# A nanobody against an OmpR/PhoB-type domain

How does a protein grip a surface where acids and amides sit beside hydrocarbon? Burying the hydrocarbon pays, but every polar group stripped of water needs a new partner. That is the problem at this site on an OmpR/PhoB-type domain-containing protein from Actinomycetota.

Here is the target: MPERAVRLAGTRYRMEVRGQAVVLNDELIPVPPGPIAVLRVLARNPGRVLSCAEIRRAAPNWSAVDDHAIEMAVSRLRRTLQDGNLVQTVMRRGYRLAA

Here is the starting nanobody: QVQLVESGGGLVQAGGSLRLSCAASRRTDRIASTAWFRQAPGKEREFVAKIYRITLRTTYGDSVKGRFTISRDKGKNTVYLQMDSLKPEDTAVYYCAASTSTKDTVGPEDYDYWGQGTQVTVSS

Numbering is sequential along each chain, with no antibody scheme. Every binding verdict rests on computed assessment of predicted structures, and nothing is measured. A script chooses the substitutions, always in the nanobody, and we compare each variant with the baseline, the best design so far.

## Around the target's Gln82 and Asp83

The predicted affinity conferred by Arg57 to Lys with Thr102 to Val trails the baseline by a wide margin. In CDR2, Arg57 forms a salt bridge with the target's Asp83; in CDR3, Thr102 rests against target Gln82 and Asp83. Lysine keeps the charge but loses the guanidinium's geometry, while valine loses a hydroxyl. Either could matter, and the variant cannot be placed reliably.

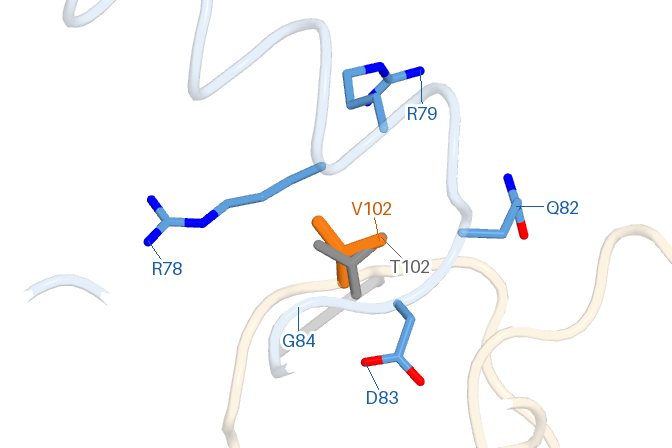
Thr102 to Val near target Gln82, Asp83 and Gly84, with the old side chain gray, the new one orange and target residues blue. Only one of the repeated predictions is pictured each time, with dashes for its possible hydrogen bonds; the discussion ignores those that don't recur across predictions.

The variant with Arg53 to Ser, Thr55 to Lys and Thr58 to Asn shows greatly reduced predicted binding. Arg53 pairs with target Glu27 and hydrogen-bonds to Gln82, a reach serine lacks. Lysine may crowd the spot where Thr55 bonds to target Asp83, whereas Thr58 has no regular partner. No dependable complex emerges.

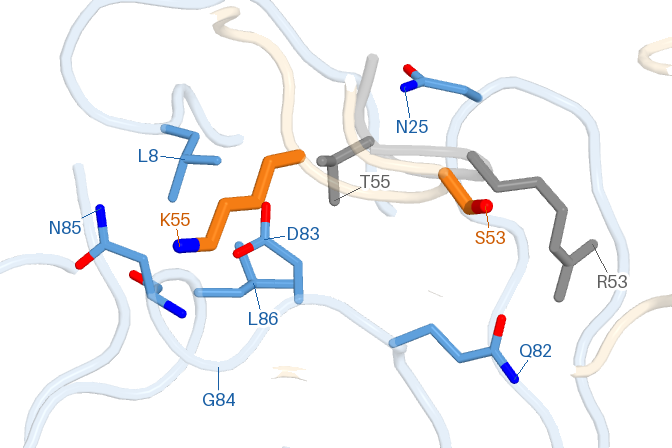
Thr55 to Lys and Arg53 to Ser, overlaid on the baseline pose, near target Asn25, Gln82 and Asp83.

Modelled binding after Ile31 to Thr, Tyr52 to Asn and Arg53 to Thr is far worse than the baseline's. Ile31, in CDR1, only grazes the target, so I suspect the others: asparagine lacks the ring that Tyr52 lays against target Asp83, and threonine cannot form a salt bridge. The new arrangement is uncertain.

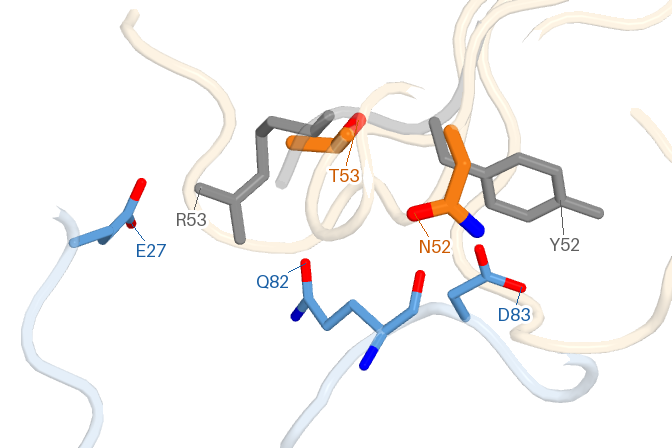
Arg53 to Thr and Tyr52 to Asn, overlaid on the baseline pose, near target Glu27, Gln82 and Asp83.

For Ala32 to Trp with Thr55 to Tyr, the computed outcome is strongly negative. Ala32 sits against target Gln82, and Thr55 against Asp83. Large rings may not fit where these small residues do, although without a trustworthy model we cannot locate a clash.

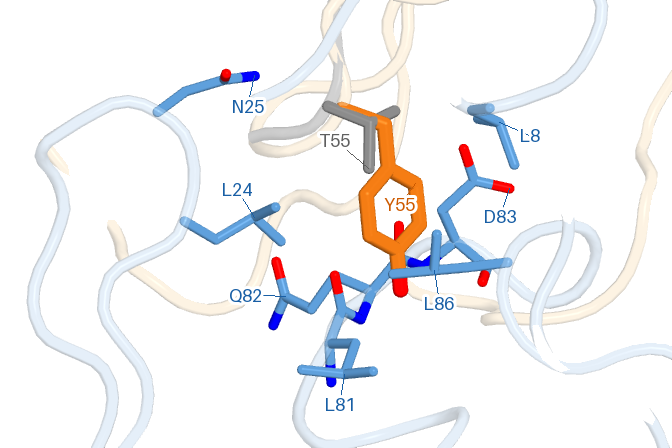
Thr55 to Tyr, overlaid on the baseline pose, near target Asn25, Asp83 and Leu86.

With Tyr52 to Glu and Asp104 to Tyr, the predicted interaction suffers badly. Glutamate would bring a negative charge beside the target's Asp83, plausibly a bigger disturbance than replacing Asp104, which just brushes target Asn85. The variant finds no convincing placement.

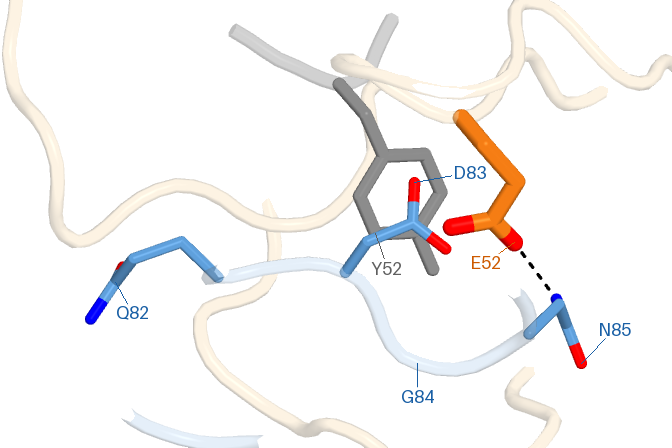
Tyr52 to Glu near target Gln82, Asp83 and Asn85.

## The CDR loops and their edges

Asp29 to Ser with Leu56 to Thr gives a predicted affinity roughly matched to the baseline. Position 29 bonds to target Gln82 through its backbone, which serine preserves. Position 56 stays marginal, skimming target Asn25 and now Arg12. We keep the starting design.

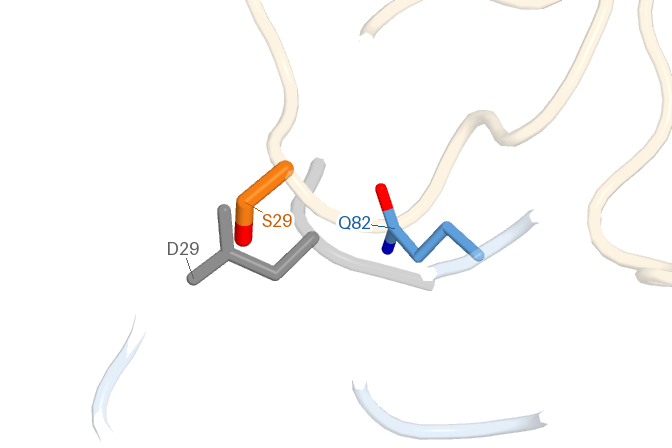
Asp29 to Ser beside target Gln82.

The expected affinity with Tyr52 to Asn and Thr55 to Val falls far short of the baseline. Valine has threonine's shape but no hydroxyl to offer target Asp83. The neighboring tyrosine ring disappears too, so the loss of a credible complex could reflect either change.

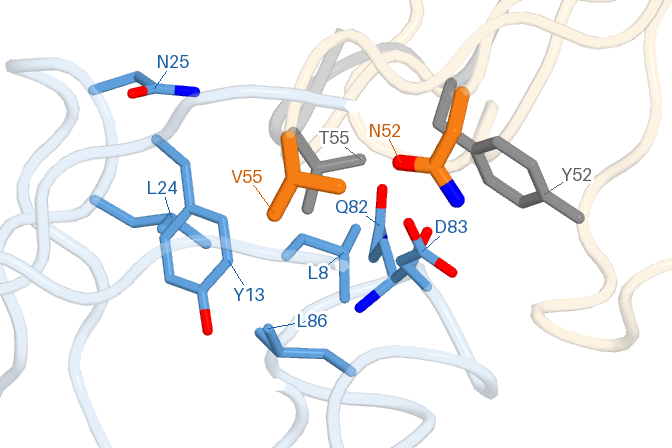
Thr55 to Val and Tyr52 to Asn, overlaid on the baseline pose, near target Asn25, Gln82 and Asp83.

The variant with Arg27 to Tyr, Leu56 to Asp and Asp104 to Leu shows sharply reduced modelled binding. The original residues touch the target lightly at most, so their contacts do not explain why no reliable placement appears. A new acid in CDR2, facing an acidic site, is one possibility.

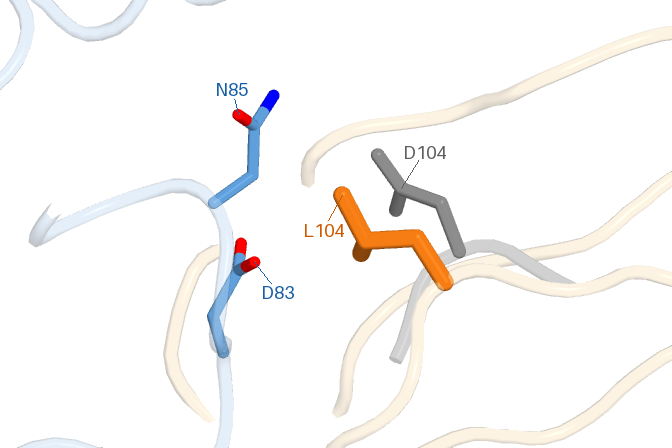
Asp104 to Leu, overlaid on the baseline pose, near target Asp83 and Asn85.

Predicted binding after Ile31 to Ser and Thr102 to Pro is much worse than the baseline's. Thr102 makes a main-chain hydrogen bond with target Gly84. Proline has no amide hydrogen and restricts the backbone, so it may disrupt this pairing, though shrinking Ile31 could also unsettle CDR1. The docking is unresolved.

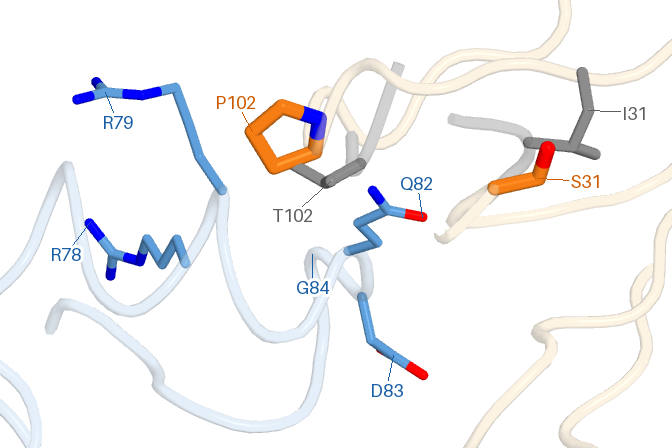
Thr102 to Pro and Ile31 to Ser, with target Gln82, Asp83 and Gly84.

For Arg27 to Phe, Asp29 to Thr and Arg53 to Gly, the computed outcome is heavily negative. The binder's Arg27 has no lasting partner, and position 29 has already accepted serine. That points, by inference, to glycine removing Arg53's links to target Glu27 and Gln82. No clear binding mode remains.

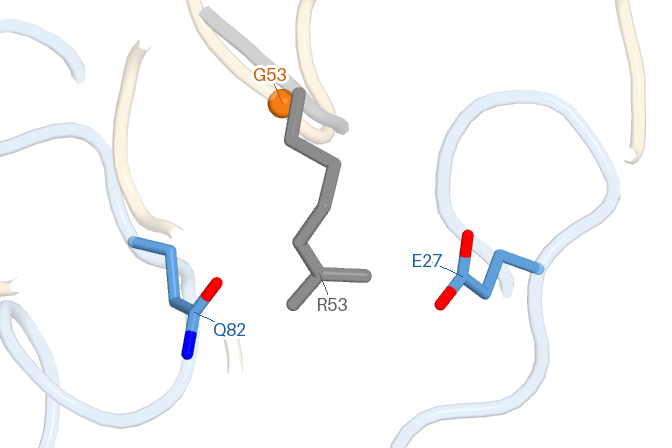
Arg53 to Gly, overlaid on the baseline pose, near target Glu27 and Gln82.

## The target's strands and the flanking contacts

With Ile31 to Leu and Ile54 to Leu, the predicted interaction benefits. Ile54 lies against the target's Leu24, Glu27, Ile29 and Gln82. Leucine trades the Leu24 contact for Leu81 and keeps the backbone bond to target Asn25. Branching farther from the backbone may suit this largely hydrophobic patch, although Leu31, still peripheral, could contribute. Both substitutions enter the baseline.

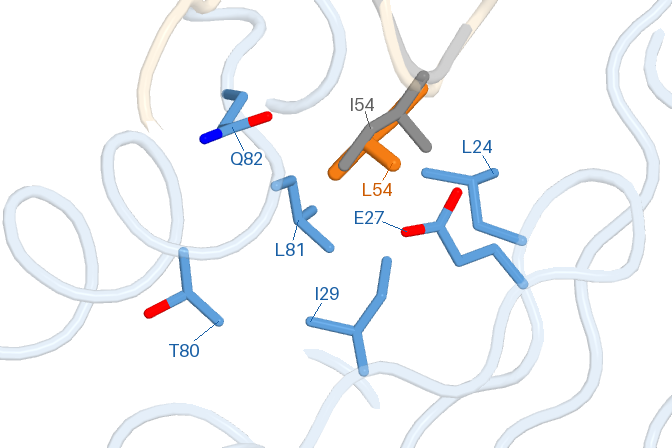
Ile54 to Leu among target Leu24, Glu27, Ile29 and Leu81.

Leu31 to Val with Ser101 to Arg gives a predicted affinity below this new baseline. Position 31 still grazes target Gln82, and position 101 has no consistent partner before or after. The contacts leave the decline unexplained.

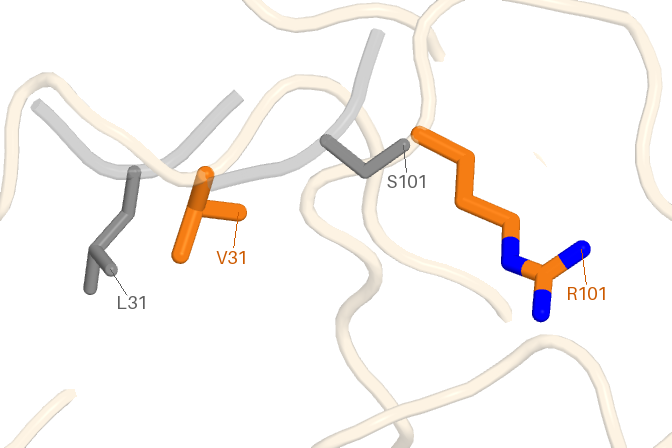
Leu31 to Val and Ser101 to Arg, with no target residue close enough to draw.

The modelled affinity conferred by Arg53 to Tyr and Arg57 to Ser trails the baseline greatly. Neither replacement can form a salt bridge, leaving target Glu27 and Asp83 without their positive partners. That probably explains why the nanobody has no well-defined position.

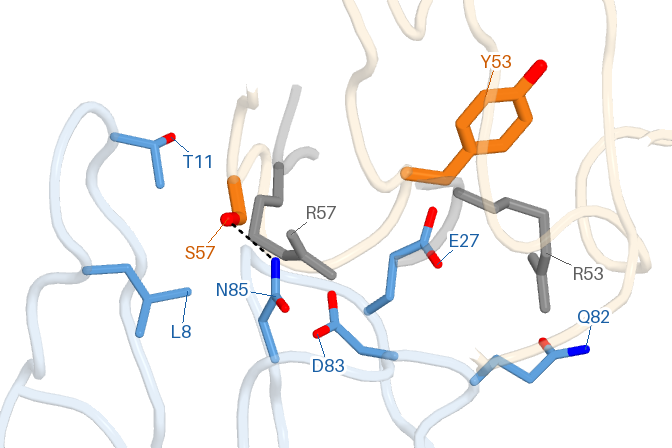
Arg57 to Ser and Arg53 to Tyr near target Glu27, Asp83 and Asn85.

The variant with Asp29 to Asn, Lys103 to Asp and Tyr111 to Phe shows improved predicted binding. In this baseline, the binder's Asp29 lies near target Glu27; asparagine removes that repulsion and retains the backbone bond to Gln82. Yet serine, also neutral, brought no gain earlier, so charge relief is a tentative explanation. Positions 103 and 111 make no persistent contact, and the binder's Asp104 now sits near the similarly charged target Asp83. All three substitutions carry forward.

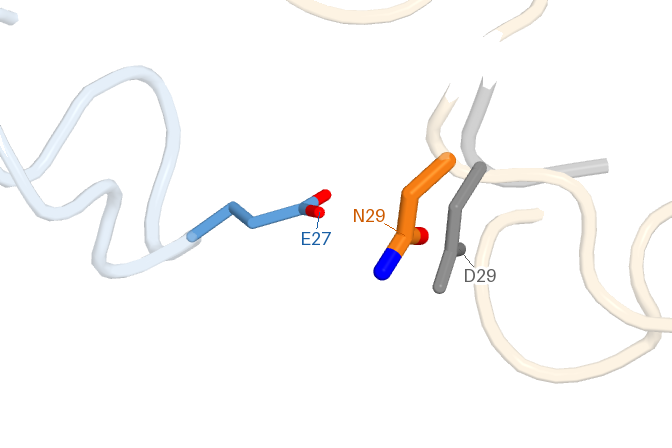
Asp29 to Asn beside target Glu27.

## CDR2 and CDR3

Expected binding after Leu54 to Ile and Thr102 to Phe is worse than the baseline's. Here Leu54 reaches both Leu24 and Leu81 of the target; isoleucine loses Leu81 and Glu27. Phenylalanine keeps the bond to target Gly84 and adds contact with Arg78 and Arg79. The result fits a preference for leucine at 54, but the ring may have its own cost.

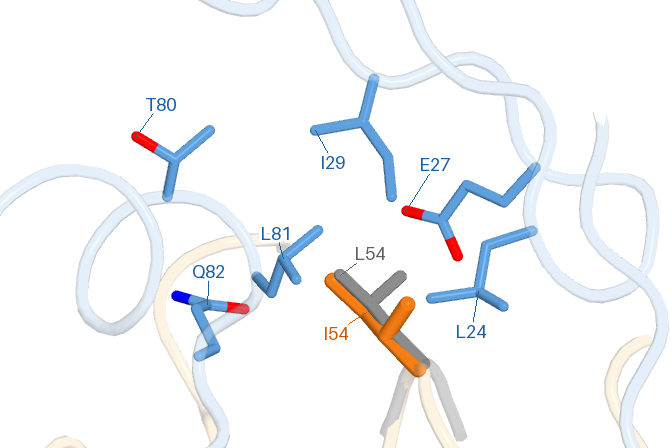
Leu54 to Ile among target Leu24, Glu27, Ile29 and Leu81.

For Arg53 to Asn, Arg57 to His and Thr102 to Gln, the computed outcome is strongly negative. Asparagine and mostly neutral histidine are poor substitutes in the salt bridges, and Arg57 also leans on target Leu8, Thr11 and Asn85 here. With no secure placement, glutamine's share is unknown.

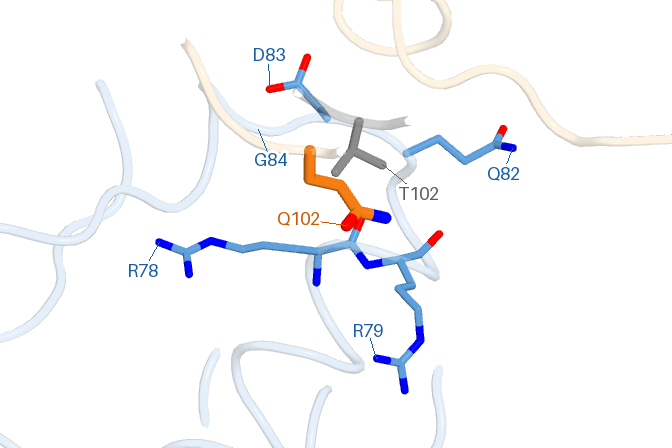
Thr102 to Gln near target Gln82, Asp83 and Gly84.

With Ala32 to Thr, Tyr52 to Gln and Leu56 to Ile, the modelled interaction suffers severely. Threonine adds bulk against target Gln82, glutamine removes the ring beside Asp83, and isoleucine alters a residue that skims Thr11 and Asn25. The resulting complex is too uncertain to separate these effects.

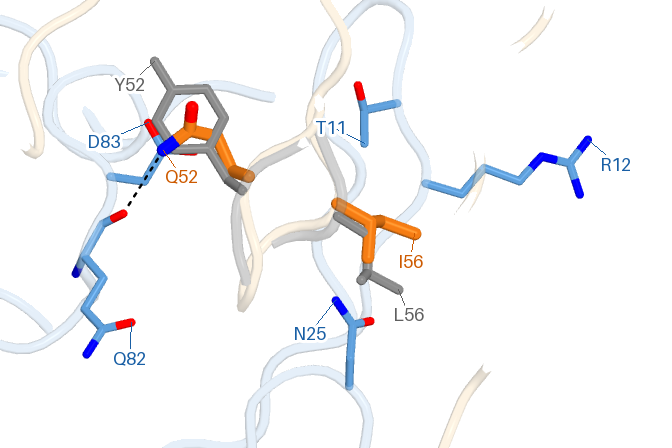
Tyr52 to Gln and Leu56 to Ile near target Asn25, Gln82 and Asp83.

Leu54 to Val with Leu56 to Ile gives a predicted affinity far below the baseline. Valine may be too short to fill the patch formed by target Leu24, Ile29 and Leu81. However, Ile56 appears in both this variant and the previous one, and neither docks convincingly.

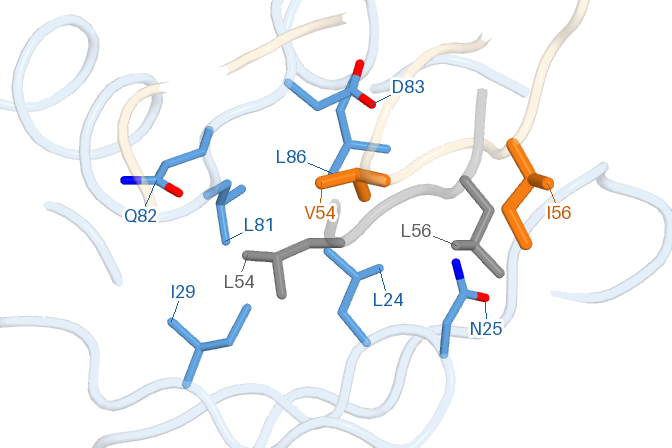
Leu54 to Val and Leu56 to Ile, overlaid on the baseline pose, near target Leu24, Ile29 and Leu81.

The predicted affinity conferred by Ser101 to Arg with Thr105 to Glu exceeds the baseline's. Neither CDR3 position engages the target consistently, before or after, so contacts offer no explanation. Arg101 also appeared in a weaker variant, suggesting that context matters. Both substitutions are kept.

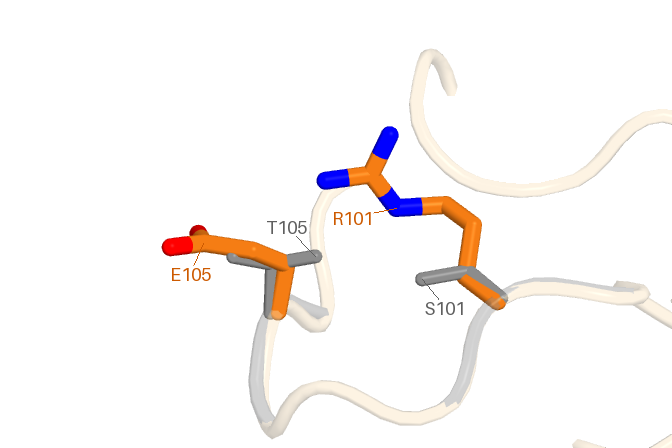
Ser101 to Arg and Thr105 to Glu, with no target residue close enough to draw.

## The whole interface

That variant is the best overall: QVQLVESGGGLVQAGGSLRLSCAASRRTNRLASTAWFRQAPGKEREFVAKIYRLTLRTTYGDSVKGRFTISRDKGKNTVYLQMDSLKPEDTAVYYCAASTRTDDEVGPEDFDYWGQGTQVTVSS

It carries Asn29, Leu31, Leu54, Arg101, Asp103, Glu105 and Phe111. Its predicted binding is far better than the start's, with moderate confidence in the modelled interface.

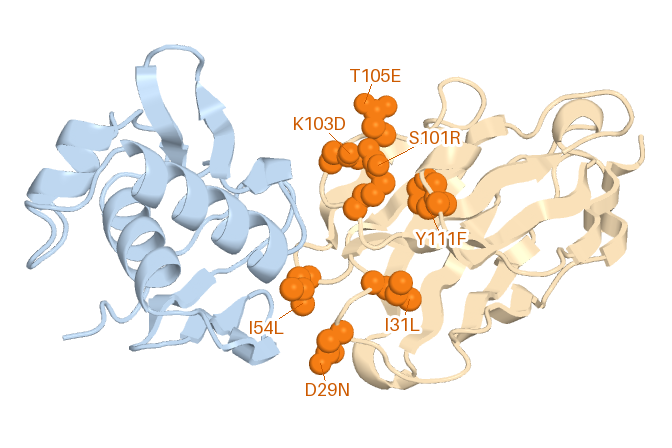
The final complex, with the target pale blue, the binder pale orange and side chains that differ from the start as orange spheres.

So what does this target want? Because substitutions always came in groups, each preference is an inference. The predictions favor a CDR2 with arginines at 53 and 57 for the target's Glu27 and Asp83, plus Tyr52's ring and Thr55's hydroxyl against Asp83. They favor leucine at 54 for the hydrophobic patch, a small Ala32 against target Gln82, and Thr102 pairing its backbone with target Gly84. Position 29 works through its backbone, and neutral asparagine suits it.

The predictions disfavor removing either arginine, replacing Tyr52 with an acid or amide, enlarging positions 32 or 55, shortening 54, and putting proline at 102. They favor keeping this polar network intact while refining the fit beside it.